Researcher: The target is CTP synthetase from Halobacteria: MSEESQPTRAIVAGPDADGLGEALENEGVDVTRLDGVISRPQLEEAGIVDADLYVLTDVGQATTIPIVCDLTDEIRTVVYTEDSIPEFVKAQLDIAVDPKLLTPAIVAEELLG

The starting antibody Fv, numbered sequentially along each chain, is: VH: QVQLQESGPGLVKPSETLSLTCTVSGFSVSDYLLHWVRQAPGKGLEWLGVIDRDGNTDYNTPFTSRLTISVDTSKNQFSLKLSSVTAADTAVYYCARENLGALGHWGQGTLVTVSS VL: EIVLTQSPDFQSVTPKEKVTITCRASQSVYKMLHWYQQKPDQSPKLLIKHAKQLHSGIPSRFSGSGSGTDFTLTINSLEAEDAATYYCQQSDKWPYTFGQGTKLEIK

This is the structural model for those sequences.
């Protein structure tokens, strides 16, 4: 049986001000970007159910984490921000990283390892 | 290839300063959170402290007055100094690199014995 | 300081059996909980990160579960080389802390 590996798929929410989405693209990740008001239909249209990573870059959109977790249990949820993370988000998150501690290139490498 | 290697004296006299160096390859000390962990013979793992990319440190509470962790970017090394040692400081000392909270890469460890 | 308490301290096990080790945190560490294997005279080896993510190169018979305060490491179909001491570690708050260890021996 031959299998061809599929590229990792990520959905990046928010402005990506610190560049994690760009770093993931540089590693060959298929990145779909969402910003502004992000609804359940937008997440579904972006392919969240088949995605490997959901990356939140702005805590103002933190309410998408519960929605993502309700839509799929096969995704890793990551927050990349300096801002304080609300308790309800932190309870559902797989990984939280402060950009002051790790550069986006390093974080992208570690997420894919 | 990521590697970490501890070096330093294996025997230190009581009241003196234990000094160890971790030499790394395959990455830059300026890019990662870097840790020291120790293990007394027959005992569990004890976290000692960390140094971040900016040189900021955090130390485990019992060691705050005696421990210094520092980095030398030109040599791609980071170091541990533990002052005023006693027999209780006899342990294998490990350096480790953090990856997103987990300690994914470890040195082989070096035994330091504190004895007269 | 967050205290991690492992159970059991010691277990003697038969090859091919399923083994479960628990780690309980004194306060929530969310999913910031990692598992290590240490064999005699060796450095610790990362097995599981972020509660359930298998580290690269680790056999699939290892798995992790839990969040908050209660975590489990499972070895499905134990192999002889799995005889070792296992530690949990939290990364939610400084200081990072380790559990006291669980030693597995083969009968």

Modeller: All structures and binding effects here are predicted, not measured, and may be mistaken.

Researcher: Heavy Arg97 forms a salt bridge with target Glu110, heavy Leu100 rests against target Ile95, Glu110 and Leu111, and light Ser56 grazes target Gly113. Is binding better after heavy p.Arg97Trp and p.Leu100Gly with light p.Ser56Thr, or not?

Modeller: It's predicted to be far worse, and no reliable pose emerges. Losing both a charge pair and a hydrophobic anchor probably hurts.

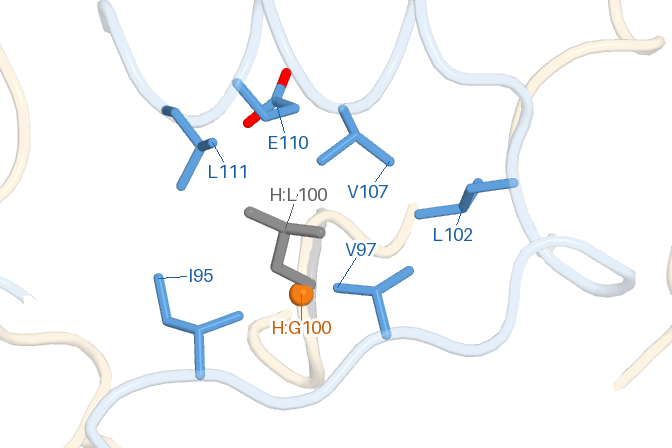
Heavy p.Leu100Gly, overlaid on the earlier pose near target Ile95 and Leu111, with the old side chain gray, the new orange and target residues blue. In every panel, a dashed line is a polar contact in that particular model; the text goes by what most predictions agree on, which may be fewer bonds.

Researcher: Light Asp92 pairs with target Lys90. Explain what light p.Asp92Leu does alongside heavy p.Leu100Phe, which replaces that same anchor.

Modeller: They severely impair predicted binding. The phenylalanine additionally reaches target Val97, Leu102 and Val107, but the salt bridge disappears, as does light-chain packing against target Glu87 and Asp94. The missing charge or the bulkier ring could be responsible.

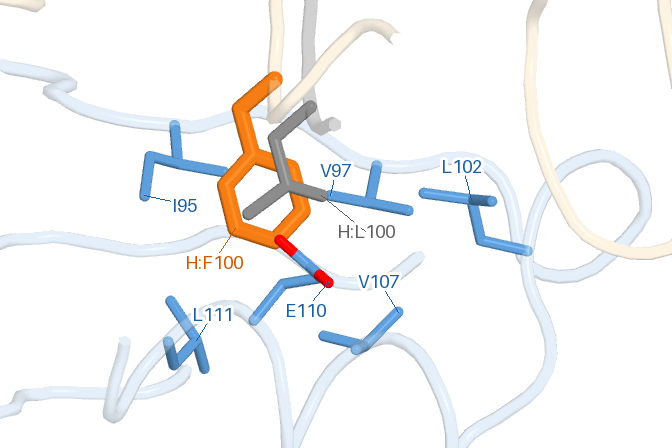
Heavy p.Leu100Phe among target Ile95, Val97, Leu102 and Leu111.

Researcher: Heavy Asn99 hydrogen-bonds to target Glu110, light Gln53 to target Arg76, and light Met32 brushes target Asp94. Do heavy p.Asn99Glu and light p.Met32Lys and p.Gln53Ile improve affinity?

Modeller: No, predicted affinity drops sharply, leaving the pose uncertain. Glutamate may repel target Glu110, and isoleucine's side chain cannot hydrogen-bond.

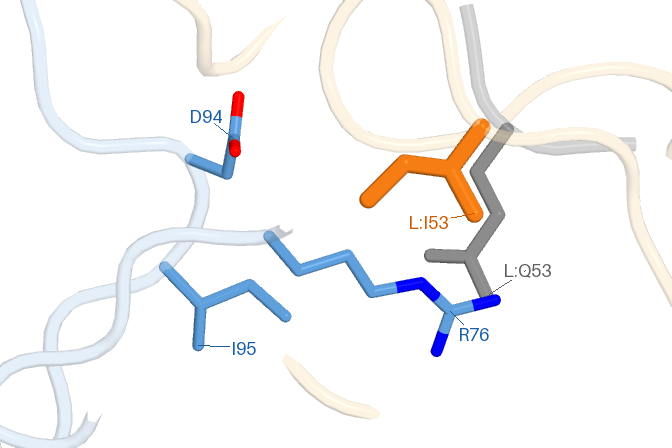
Light p.Gln53Ile near target Arg76.

Researcher: Light Lys31 and Asp92 pair with target Asp94 and Lys90 respectively, and light His50 touches target Ile95. True or false: light p.Lys31Ile, p.His50Glu and p.Asp92Gln weaken binding.

Modeller: True, the variant is predicted to bind far less well and cannot be placed reliably. Removing two salt bridges while adding an acid near target Asp94 is a plausible cause.

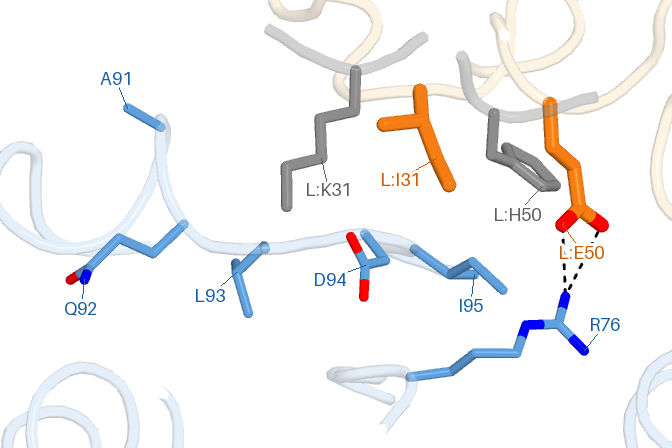
Light p.Lys31Ile and p.His50Glu near target Asp94 and Ile95.

Researcher: Heavy Asn99 bonds to target Glu110, and light Lys31 to target Asp94. Is binding better after heavy p.Asn99Gln and light p.Lys31Arg?

Modeller: Better, yes, in the prediction, making this the best design so far. Glutamine bonds to the backbone of target Glu110 and Gly113. Arginine keeps the salt bridge and adds a bond to target Gln92's backbone. Target Glu110 gains contact with heavy Tyr32 but loses its bridge to heavy Arg97. Longer reach may help, though neither mutation is isolated.

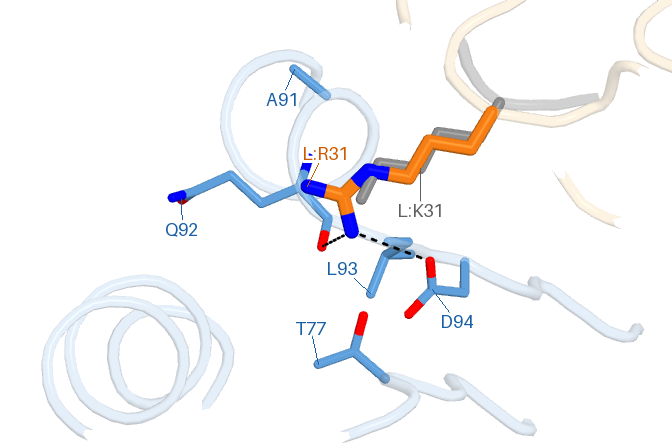
Light p.Lys31Arg near target Gln92 and Asp94.

Researcher: Heavy Arg53 bonds to the backbone of target Lys100 and Leu101. Light Tyr30 bonds to target Glu87 and lies against Lys90 and Ala91 in that helix. Explain what heavy p.Arg53Val and light p.Tyr30His do with light p.Arg31Ile, which replaces the new arginine.

Modeller: They greatly impair modelled binding, with no dependable pose. Disturbing three hydrogen-bonding sites together is probably too costly.

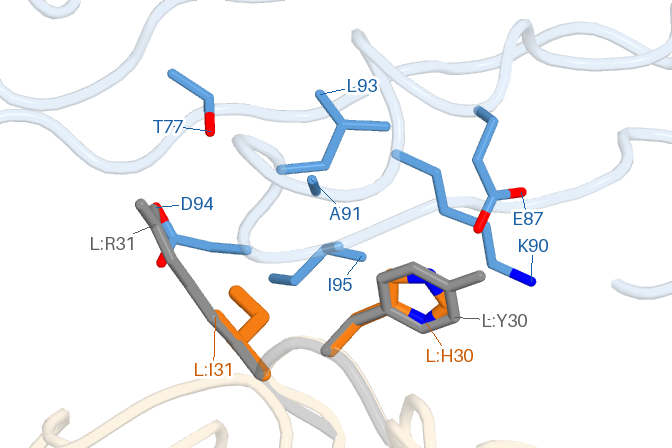
Light p.Arg31Ile and p.Tyr30His, overlaid on the earlier pose near target Glu87 and Asp94.

Researcher: Heavy Asp52 skims target Leu101, light Tyr30 bonds to target Glu87, and light framework Lys49 to target Gly113's backbone. Do heavy p.Asp52Tyr and light p.Tyr30Lys and p.Lys49His improve affinity?

Modeller: No, computed affinity falls steeply, and the placement is unclear. The new lysine may be repelled by target Lys90, while histidine may not reach the backbone.

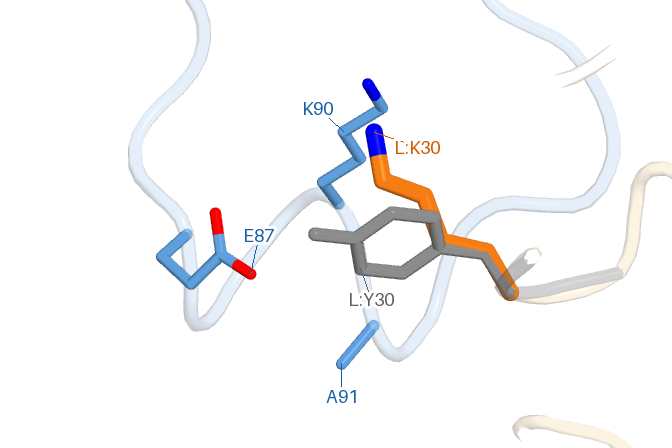
Light p.Tyr30Lys, overlaid on the earlier pose near target Glu87 and Lys90.

Researcher: Heavy Tyr32 touches target Ile106 and Glu110 and bonds to target Glu109, while light Arg31 holds target Gln92 and Asp94. True or false: heavy p.Tyr32Asn with light p.Arg31Asn binds less well than the best design so far.

Modeller: True, far less well by prediction, without a trustworthy pose. Short, neutral asparagines probably replace neither the ring's packing nor the charge.

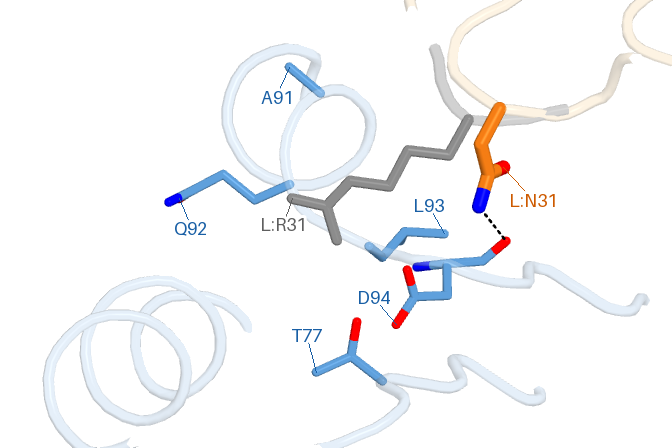
Light p.Arg31Asn near target Gln92 and Asp94.

Researcher: Light Tyr96, in CDR-L3, has no lasting target contact. Is binding better after light p.Tyr96Trp, or not?

Modeller: Better, yes, as modelled, and the mutation is kept. Tryptophan makes no lasting contact either, although heavy Arg53 now touches target Leu102. The effect may be indirect, through loop support.

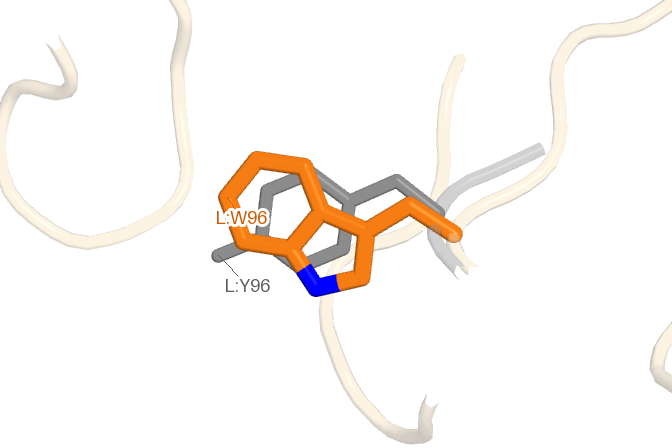
Light p.Tyr96Trp, with no target residue close enough to draw.

Researcher: Light Gln53 touches and hydrogen-bonds to target Arg76. Explain what light p.Gln53Thr does.

Modeller: It leaves predicted binding about unchanged and is not adopted here. Threonine keeps the packing without the hydrogen bond, suggesting that bond contributes little.

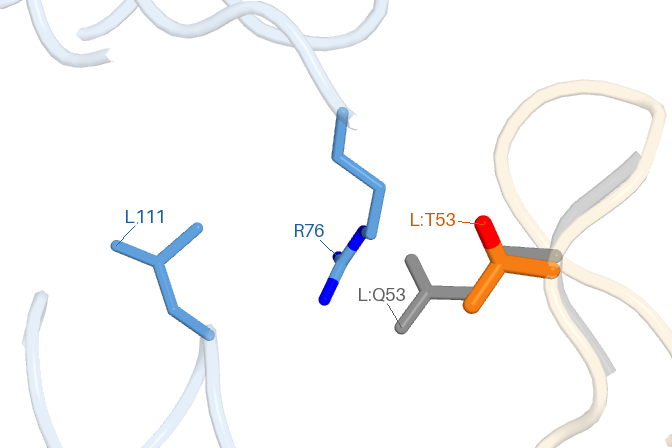
Light p.Gln53Thr near target Arg76 and Leu111.

Researcher: Heavy Arg53 grips the target's Lys100 to Leu102 loop, and light Gln53 still bonds to target Arg76. Do heavy p.Arg53Trp and light p.Gln53Asp improve affinity?

Modeller: No, expected affinity drops greatly, with no convincing pose. Aspartate could in principle pair with target Arg76, so the loss of arginine's backbone bonds is the likelier, though unproven, cause.

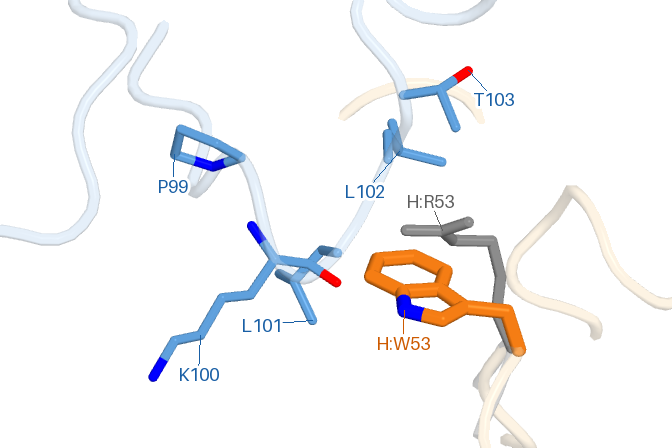
Heavy p.Arg53Trp, overlaid on the earlier pose near target Lys100 and Leu101.

Researcher: Heavy Arg53 holds that loop, and light His50 leans on target Ile95. True or false: heavy p.Arg53Thr with light p.His50Phe weakens binding.

Modeller: True, predicted binding is much weaker and the pose unresolved. Threonine is probably too short to reach the loop, and phenylalanine lacks histidine's polarity.

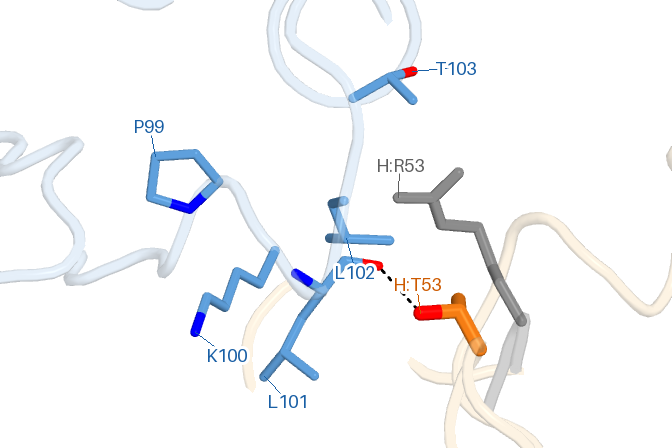
Heavy p.Arg53Thr near target Lys100, Leu101 and Leu102.

Researcher: Heavy Gly55 has no persistent target contact, light Met32 now touches target Ile95, and light Gln53 bonds to target Arg76. Is binding better after heavy p.Gly55Leu with light p.Met32Ala and p.Gln53Thr?

Modeller: Better, yes, by prediction, and all three carry forward. Neither leucine nor alanine steadily touches the target. Threonine bonds to target Arg76 this time, and light Lys52 gains a salt bridge with target Asp94. The loops may settle differently, but no single mutation can take the credit.

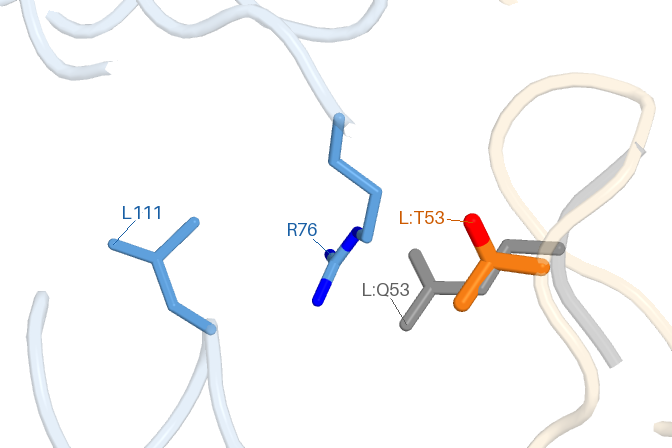
Light p.Gln53Thr beside target Arg76 and Leu111.

Researcher: Heavy Gln99 bonds to target Glu110's backbone, and light His50 meets target Ile95. Do heavy p.Gln99Thr and light p.His50Val improve affinity?

Modeller: No, predicted affinity drops sharply. Valine touches target Asp94 and Ile95, and heavy Leu100 reaches target Leu102, which heavy Arg53 releases. Threonine touches target Glu110 without the backbone bond, and heavy Tyr32 loses target Glu109 and Glu110. The new packing apparently cannot offset those losses.

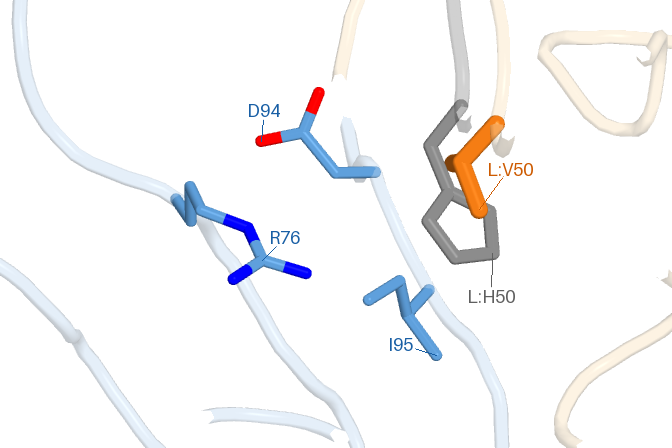
Light p.His50Val near target Asp94 and Ile95.

Researcher: Light Lys52 pairs with target Asp94. True or false: light p.Lys52Trp weakens binding.

Modeller: True, it is expected to bind less well. Tryptophan touches and hydrogen-bonds to target Asp94, while heavy Arg53 loses its bond to target Lys100. A positive charge seems to suit this spot better.

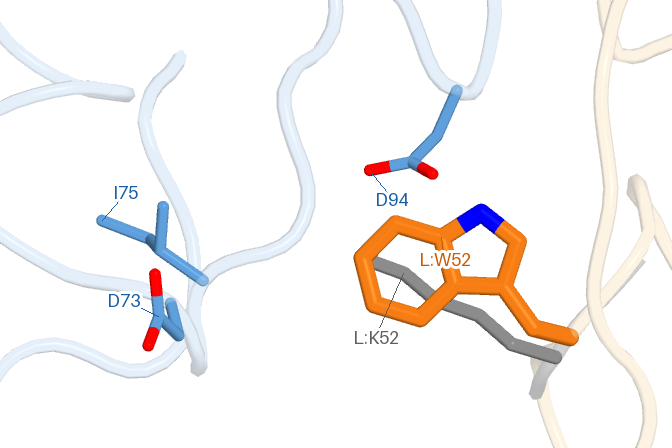
Light p.Lys52Trp near target Asp73, Ile75 and Asp94.

Researcher: Light Arg31 engages target Asp94 and the backbone of target Gln92. Is binding better after light p.Arg31Lys, or not?

Modeller: Not better; predicted binding is about the same, so arginine stays. Lysine loses target Gln92 but keeps the salt bridge, suggesting that the charge matters most.

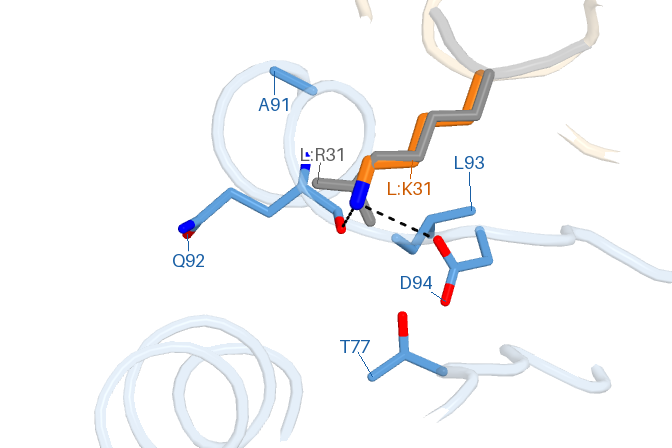
Light p.Arg31Lys near target Gln92 and Asp94.

Researcher: Which design is best overall?

Modeller: It carries heavy p.Gly55Leu and p.Asn99Gln with light p.Lys31Arg, p.Met32Ala, p.Gln53Thr and p.Tyr96Trp. It is predicted to bind far better than the start, with a confidently modelled interface: VH: QVQLQESGPGLVKPSETLSLTCTVSGFSVSDYLLHWVRQAPGKGLEWLGVIDRDLNTDYNTPFTSRLTISVDTSKNQFSLKLSSVTAADTAVYYCAREQLGALGHWGQGTLVTVSS VL: EIVLTQSPDFQSVTPKEKVTITCRASQSVYRALHWYQQKPDQSPKLLIKHAKTLHSGIPSRFSGSGSGTDFTLTINSLEAEDAATYYCQQSDKWPWTFGQGTKLEIK

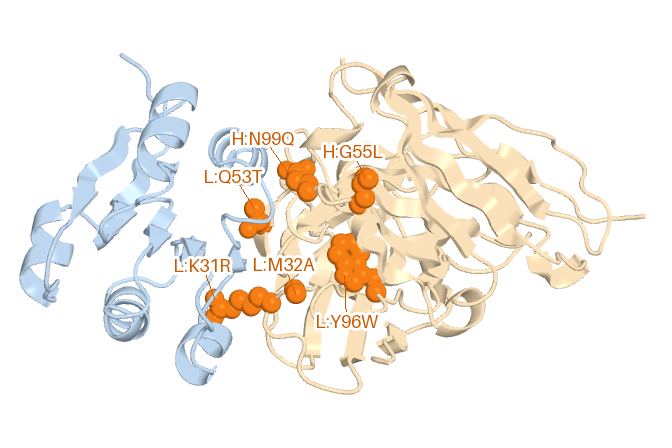
The final complex, with the target pale blue, the binder pale orange and side chains changed from the start as orange spheres.

Researcher: What does this target want from a binder?

Modeller: The predictions favor positive charges around target Asp94: arginine or lysine at light 31, and lysine at light 52. They favor leucine at heavy 100 against the target's hydrophobic Ile95, Val97 and Leu111, with light His50 alongside. Long hydrogen-bond donors, heavy Arg53 and Gln99, reach the target's backbone, while heavy Tyr32 and light Tyr30 combine helix packing with bonds to glutamates. Light 53 accepts glutamine or threonine, and tryptophan is favored at light 96 despite lacking steady contact.

They disfavor removing light-chain salt bridges, shortening the backbone donors, replacing those two tyrosines or putting acids near target Asp94 and Glu110. Most of those warnings rest on combined mutations, so each position's share remains uncertain.